Engineer: The target is Acb1, a phage protein that counters bacterial CBASS immunity. What site does the binder cover?

Analyst: Mostly strands and their neighboring loops, with many aromatic and polar side chains. All structures and changes in binding here are computed, not measured.

Engineer: The target sequence is: MHKQQNNGTYAAVKFTAATLDMLQDMQRELQLFEPVPRDKLHSTICFSRVNIPYAAINESRFIGTTGELEIFEHNGKRALVLLLESDYLKERHKYSRILGATYDFDEYRPHITLAYDIGARAKPGYHTRGLPVEISHEYSEDLDLNWKP

The starting design, a 94-residue minibinder, is: SMSLYGKAFDFSDKYKEYKKSGKKDEDLKEELADDLEDIIIMLNEEYGVDLDLDDFDFEDDDFDEQFSSIASAVLHSKVPFHIFDALFSLFFLN

Predicted complex (target, then binder):
């Protein structure tokens, strides 16, 4: 069975309950109007237009610490993201690139999106650096880019 | 028609080209409107997002606002996070 011609690859990390609790405490303290729900909190490793043999690591581990809040602005939307200081994520992204993954953006900046649009609100001055980040597992999936019946 | 992932990548590529034309390429505008309608239908059928096609203006050249409406509905649905990434991080993040 040959499905490789029009598939991509997605990979991301999901977090432990303790890390999710910390992230939701942060979202609440920041009073975000439309926070990313608990079940959608994640950090992307790979979002490739071509299929690669990505081997997800299915084990819990600390991967680094939280960094600063930043605003990612594109197409009139101002997303509030929490940057991550994580050699693990940088190396996993590099692993996918060595396997041939594409990446649509200029730079891989490991992050967690806390809210997809904070409107005109100024970047909060809340100190977010140095909190431990623990993942429960990596998740990966083939992206079916072909016609579906 | 393509899968939702294929549609998201194609839409992102065409929208970049459409904006580069100063939003004056009527063939691309028509393709983008068709793709947007297909994306909405697929979200409804595959994930039960319950978007109302009548709430969208497919003659409008400001697709950013229409994606915002879709993003809000998807954020509060049972759509898996990686589908959301496929549709919206190509536009909104990174």
């Amino acid at each position: 069975m040959h499905k490789q011609q029009n598939n991509g690859t997605y990979a991301a990390v999901k977090f432990t309950a303790a890390t999710l609790d910390m992230l939701q405490d942060m979202q609440r303290e920041l009073q975000l109007f439309e926070p990313v729900p608990r079940d959608k909190l994640h950090s992307t490793i790979c979002f490739s237009r071509v299929n690669i043999p990505y081997a997800a690591i299915n084990e819990s581990r600390f991967i680094g610490t939280t960094g600063e809040l930043e605003i990612f602005e594109h197409n009139g939307k101002r997303a509030l993201v929490l940057l991550l200081e994580s050699d693990y994520l940088k190396e996993r992204h590099k692993y996918s690139r060595i396997l041939g993954a594409t990446y649509d953006f200029d730079e891989y900046r490991p992050h967690i999106t806390l809210a997809y649009d904070i409107g005109a609100r100024a970047k909060p001055g809340y100190h977010t650096r140095g909190l431990p980040v623990e993942i429960s597992h990596e998740y990966s999936e083939d992206l079916d880019l072909n016609w579906k019946p | 028609s393509m899968s939702l992932y294929g549609k998201a990548f194609d839409f992102s590529d065409k929208y970049k080209e459409y904006k580069k034309s100063g939003k004056k390429d009527e063939d691309l505008k028509e393709e983008l409107a068709d793709d947007l309608e297909d994306i909405i239908i697929m979200l409804n059928e595959e994930y039960g997002v319950d978007l109302d096609l009548d709430d969208f203006d497919f003659e409008d050249d400001d697709f950013d606002e229409q994606f915002s409406s879709i993003a809000s509905a998807v954020l509060h649905s049972k759509v898996p996070f990686h589908i959301f990434d496929a549709l919206f991080s190509l536009f909104f993040l990174n």

What happens with L75→G, in the binder's third helix?

Analyst: Predicted binding is reduced. Leucine lies against target E34, P37 and Y116, and glycine gives no reliable placement of the binder. Removing the side chain probably costs both packing and helix stability. The starting design remains the parent, the design each candidate is built from and compared with.

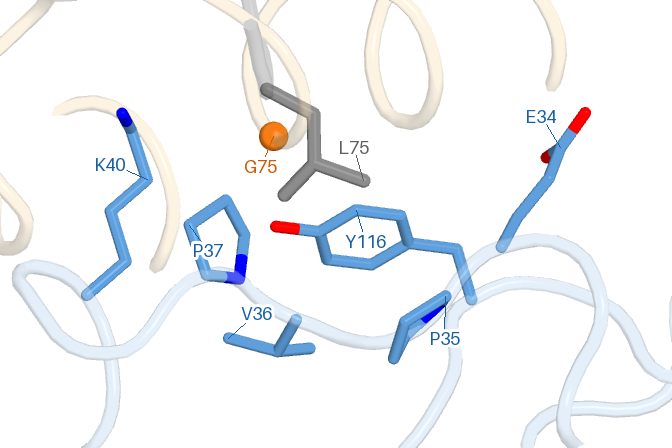
L75→G near target E34, P37 and Y116, with the old side chain gray, the new one orange and target residues blue. These views use one predicted model apiece and draw its polar contacts as dashes; the text counts only contacts that most of the models share.

Engineer: What about A8→I/E65→D, in the first and third helices?

Analyst: This candidate is predicted to bind worse and is dropped. Neither original residue touches the target consistently, and the new complex is too uncertain to interpret, so contacts do not explain the loss.

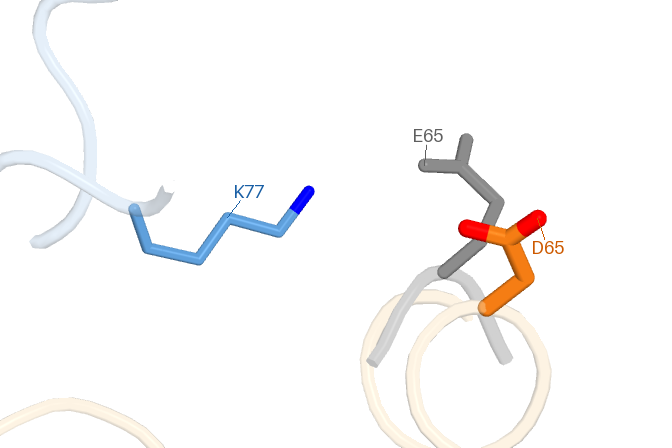
E65→D beside target K77.

Engineer: And Y5→L/H82→Y, in the first and fourth helices?

Analyst: Predicted binding is essentially unchanged, so the parent stays. Leucine keeps the contact with target L143. Tyrosine 82 still meets target Y10, Y139 and E141, but lacks histidine's hydrogen bond to E141. Both substitutions could be neutral, or they could cancel.

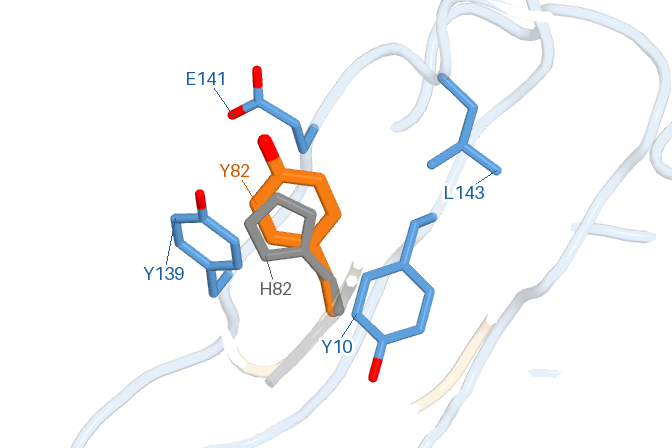
H82→Y among target Y10, Y139, E141 and L143.

Engineer: How does S89→N fare in the fourth helix?

Analyst: Computed binding holds about level. Serine only grazes target F47 and F105, while the longer asparagine rests against F47. That brings no evident benefit, and serine stays.

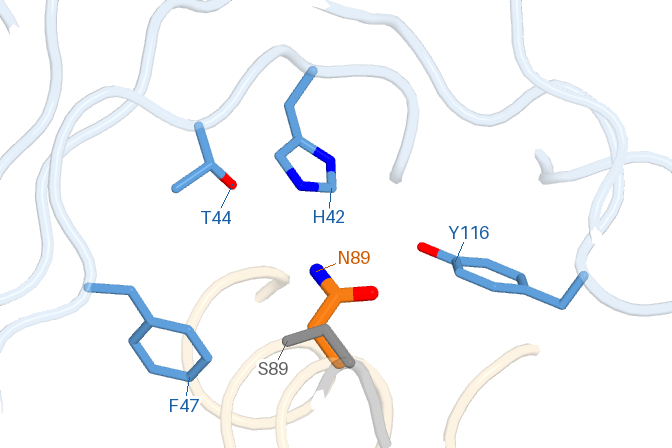
S89→N near target H42, T44, F47 and Y116.

Engineer: What does F92→W do, further along that helix?

Analyst: There is no clear predicted gain or loss. The larger ring keeps phenylalanine's contact with target K77 and reaches Y116, while binder F81 loses touch with target A12. Tryptophan seems tolerated but is not carried forward.

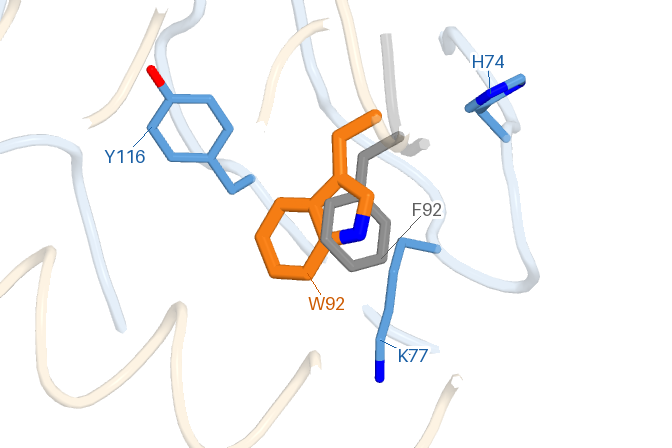
F92→W with target H74, K77 and Y116.

Engineer: How about M2→E/Y5→L, near the binder's N-terminus?

Analyst: Computed binding goes up sharply, and this becomes the parent. Methionine only brushes target L145, N146 and W147, whereas glutamate lies against W147. Leucine again meets target L143, and binder S3 and H82 add hydrogen bonds to the target's N146 backbone and Y139, respectively. The N-terminus may sit better along the target's tail, but neither substitution can be credited alone.

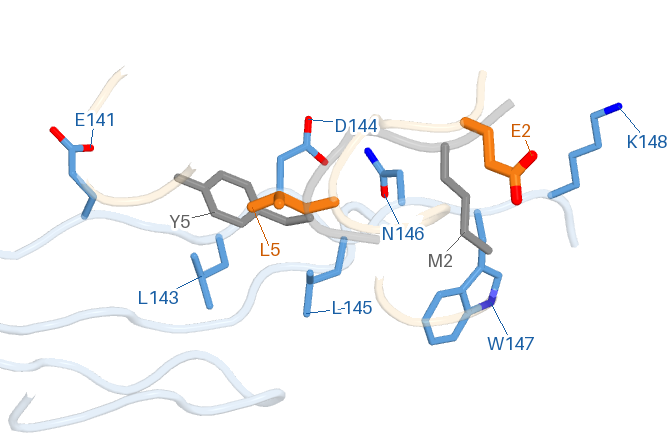
M2→E/Y5→L along the target stretch from E141 to K148.

Engineer: What comes of L5→Y/L93→P?

Analyst: A large predicted loss, so the parent stands. Binder L5 touches target L143, and L93 touches target F72 and Y116; the candidate has no dependable bound arrangement. Proline could disrupt the end of the fourth helix, but restoring tyrosine may also undo part of the earlier gain.

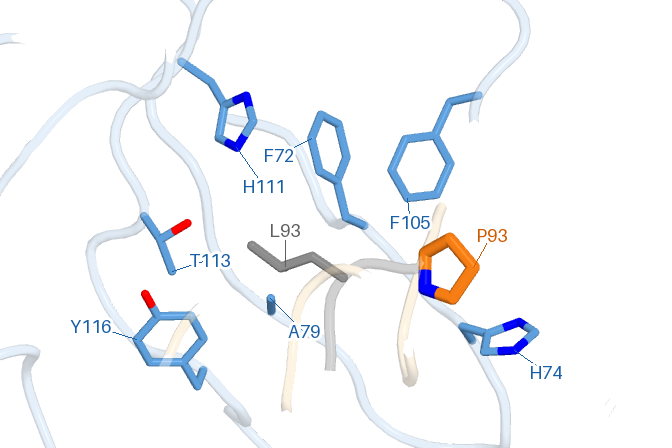
L93→P near target F72, H74, F105 and Y116.

Engineer: And F81→L, early in the fourth helix?

Analyst: It is predicted to stabilize the complex and is carried forward. Phenylalanine contacts target Y10, K14, K40, H42 and Y139; in this model leucine keeps K14, H42 and Y139. Some hydrogen bonds elsewhere disappear too, so the contacts do not explain the gain. Perhaps a smaller hydrophobic side chain fits with less strain.

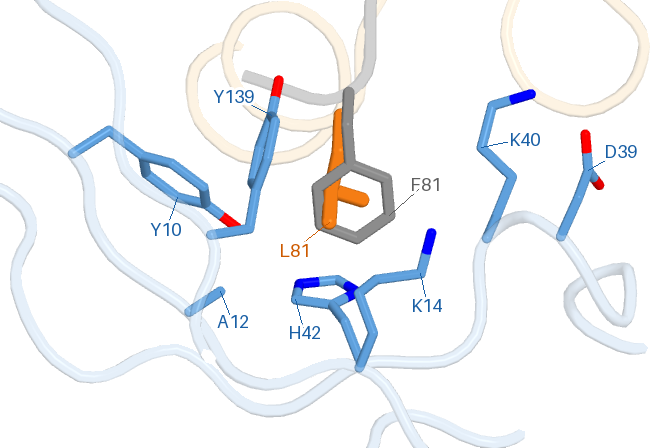
F81→L among target Y10, K14, K40, H42 and Y139.

Engineer: What happens when H82→Y/S89→N are combined?

Analyst: Predicted binding is greatly reduced, and the pair is discarded. Tyrosine keeps target Y10 and E141, but loses histidine's contact with L143 and its hydrogen bond to Y139. Position 89 touches target F47 either way, so the visible changes center on position 82.

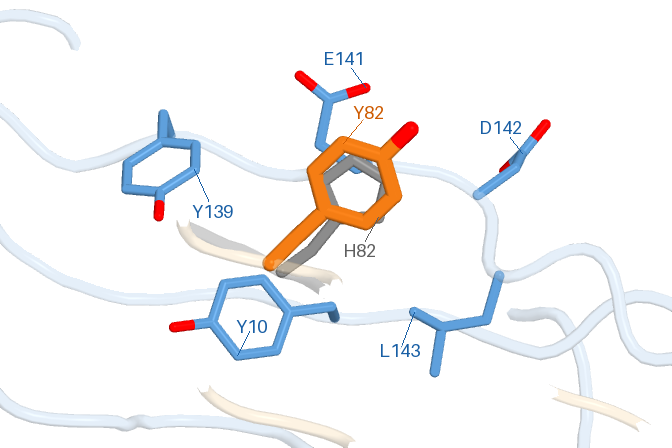
H82→Y beside target Y10, Y139, E141 and L143.

Engineer: And S89→N alone on this parent?

Analyst: Predicted binding is about the same, and serine is retained. Asparagine keeps target F47 and adds F105. This implicates H82→Y in the preceding loss, alone or through the pairing. In the earlier neutral candidate, Y5→L may have masked its cost.

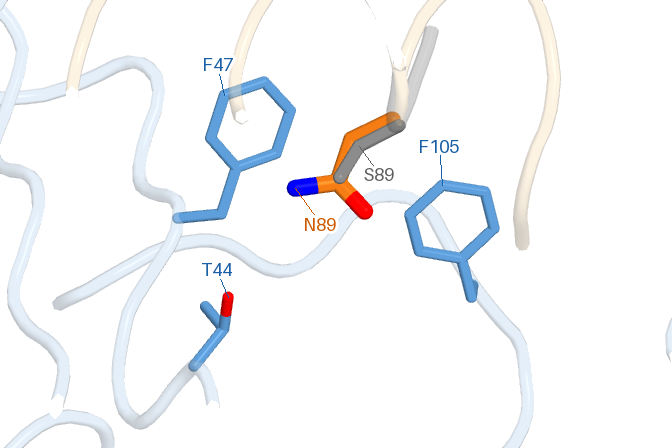
S89→N with target T44, F47 and F105.

Engineer: What does L75→G do in this background?

Analyst: Computed binding drops steeply. Leucine here covers target V36, P37 and Y116, and with glycine the binder again has no trustworthy placement. That patch appears to need a hydrophobic side chain, so leucine stays.

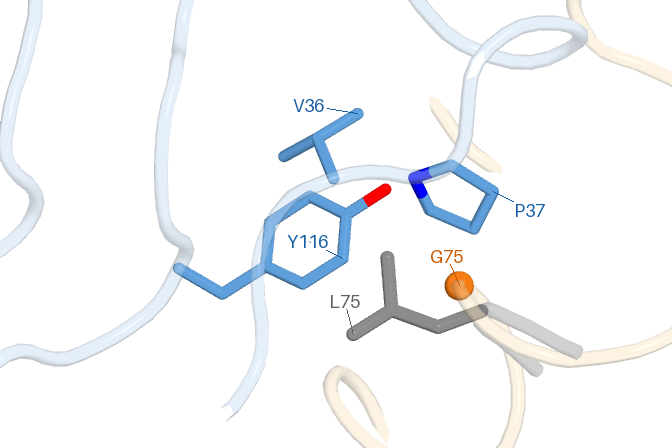
L75→G facing target V36, P37 and Y116.

Engineer: How does S3→T fare in the N-terminal loop?

Analyst: Predicted binding is improved, making this the parent. Threonine keeps serine's hydrogen bond to the target's D144 backbone and trades hydrogen bonding with N146 for packing against it. Binder S1 now bonds to the target's L145 backbone, and binder E65 forms a salt bridge with target K77. The added methyl may help settle the loop while the hydroxyl keeps its role.

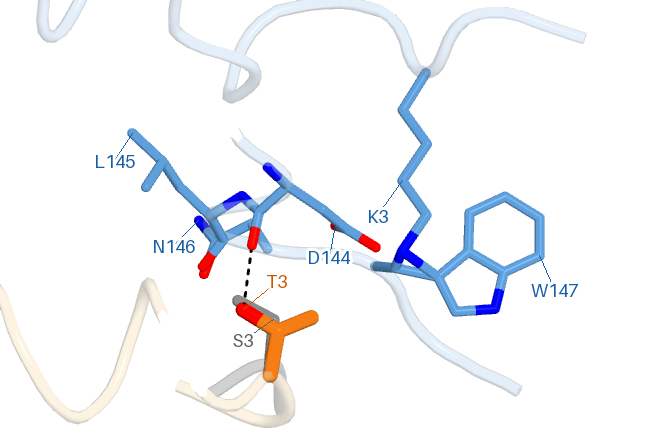
S3→T near target D144, L145, N146 and W147.

Engineer: What about G6→I, in the first helix?

Analyst: It is predicted to destabilize the complex severely and is dropped. Glycine just skims target D144 and L145, while isoleucine presses against L145 and N146. Binder S1 and T3 shift toward target K148, losing the L145 hydrogen bond and D144 packing, and the E65 salt bridge disappears. The added bulk probably pushes the N-terminus out of place.

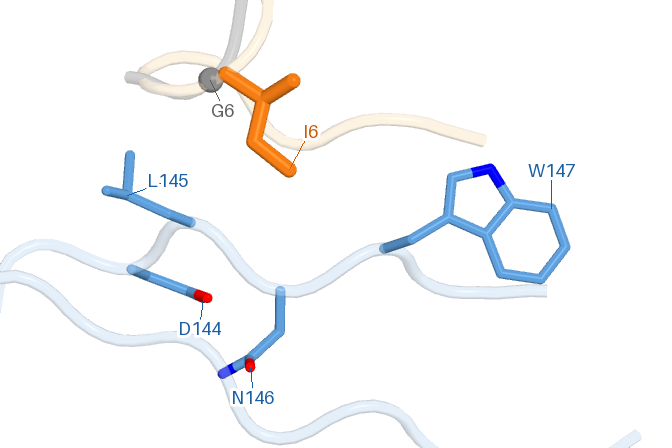
G6→I against target D144, L145, N146 and W147.

Engineer: And L75→I/N94→F, the latter at the binder's C-terminus?

Analyst: That pair is predicted to bind worse and is not kept. Isoleucine retains target P37 but loses E34 and Y116. Phenylalanine keeps target F105 and adds F72, but gives up H74, including a hydrogen bond made through the backbone. Either substitution could be responsible.

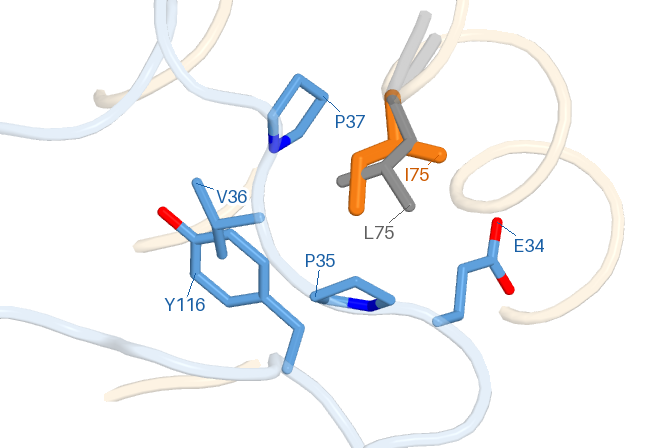
L75→I near target E34, P37 and Y116.

Engineer: What does D85→H do in the fourth helix?

Analyst: Computed binding goes down a long way. Aspartate hydrogen-bonds to target Y10, H42 and T44. Histidine bonds to H42 and Y139 instead, and binder L81 loses contact with target K14 and H42. A compact carboxylate seems to suit these hydrogen-bond donors better than a bulkier ring, so aspartate stays.

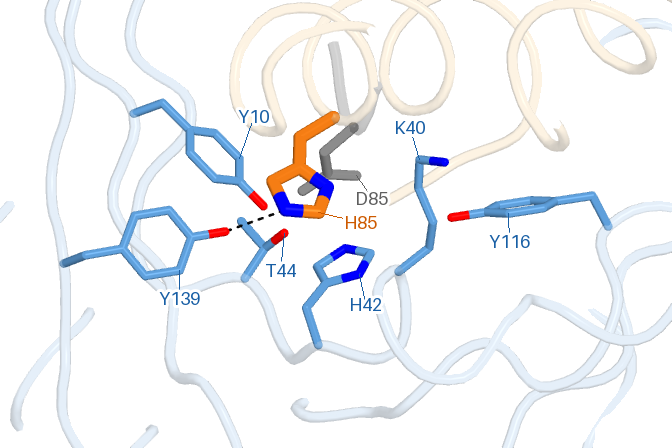
D85→H among target Y10, H42, T44 and Y139.

Engineer: How about L75→V?

Analyst: The predicted loss is large, and the parent is kept. Like isoleucine, valine holds target P37 but loses E34 and Y116; binder L93 also loses that tyrosine. Both residues branch close to the backbone, which suggests that leucine's shape and reach matter beyond hydrophobicity.

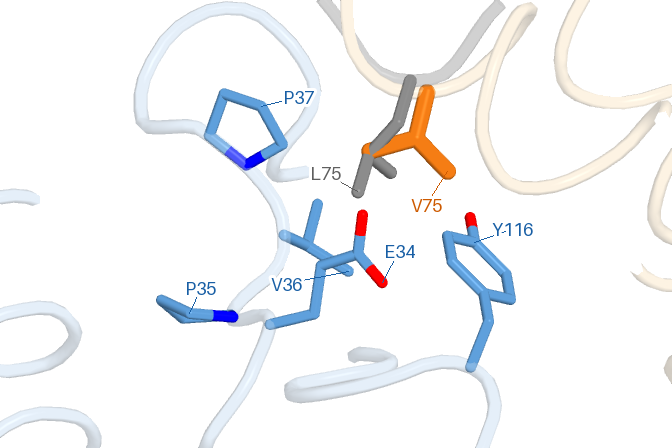
L75→V near target E34, P37 and Y116.

Engineer: And E2→V/D64→N, in the N-terminal loop and third helix?

Analyst: Predicted binding is reduced, so neither is adopted. Glutamate has no persistent contact in this parent, while valine touches target W147. Asparagine keeps aspartate's contact with target N75 and adds a hydrogen bond to its backbone. However, binder S1 loses its bond to target L145, and binder Y15 leaves target N75. Those losses, or the removal of negative charge, may outweigh the new contacts.

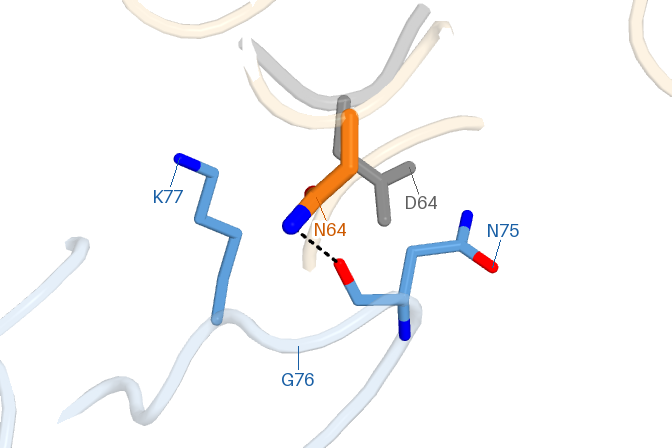
D64→N beside target N75, G76 and K77.

Engineer: What happens with F84→Y, in the fourth helix?

Analyst: It is predicted to destabilize the complex and is set aside. Tyrosine keeps phenylalanine's contacts with target K40 and Y116, reaches H42 and hydrogen-bonds to Y116, while binder L81 loses touch with K40. The contacts offer no clear explanation, though burying a hydroxyl can cost more than its bond returns.

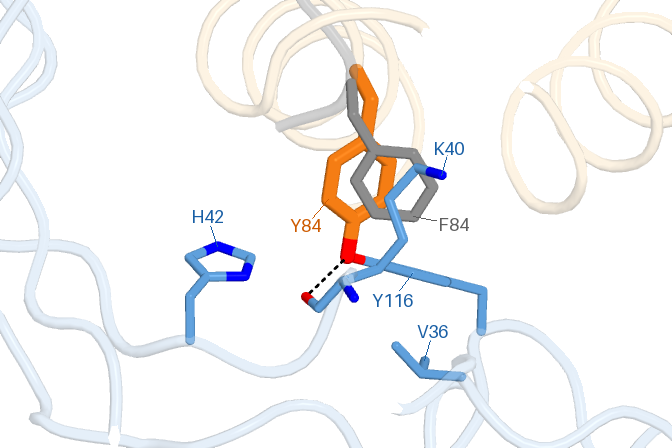
F84→Y among target V36, K40, H42 and Y116.

Engineer: Which design comes out best overall?

Analyst: The one carrying M2→E/S3→T/Y5→L/F81→L. It is predicted to bind far better than the starting design, with a confidently modelled interface.

Its sequence is: SETLLGKAFDFSDKYKEYKKSGKKDEDLKEELADDLEDIIIMLNEEYGVDLDLDDFDFEDDDFDEQFSSIASAVLHSKVPLHIFDALFSLFFLN

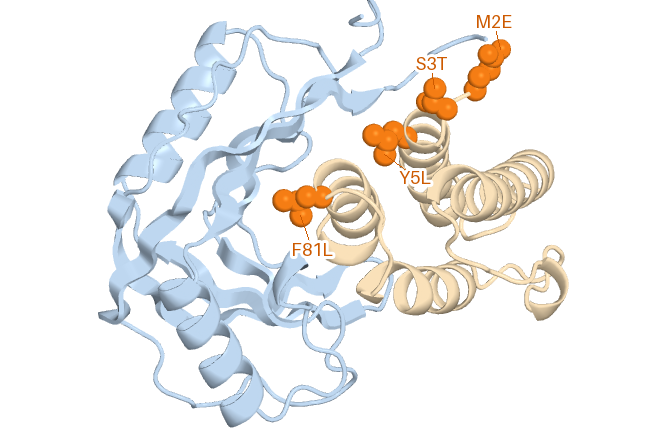
The final complex, with the target pale blue, the binder pale orange and side chains that differ from the start as orange spheres.

Engineer: So what does this target want from a binder?

Analyst: The predictions favor a fourth helix that combines hydrophobic packing with well-placed polar groups. That means aspartate at 85 for target Y10, H42 and T44, leucine at 81, probably histidine at 82 for target Y139, and phenylalanine at 84 against target K40 and Y116. In the third helix, they favor leucine at 75 across target E34, P37 and Y116.

Along the target's tail, they favor threonine at 3, tiny glycine at 6, and glutamate at 2 together with leucine at 5. Binder F9 against target F47 and the salt bridge from binder D13 to target R49 also persist, though neither is varied.

Positions 89 and 92 tolerate the substitutions tried without benefit. The predictions argue against glycine or β-branched residues at 75, bulk at 6, histidine at 85 and tyrosine at 84, and less certainly against tyrosine at 82 and proline at 93. They favor side chains that fit without disturbing their neighbors over those that merely add contacts.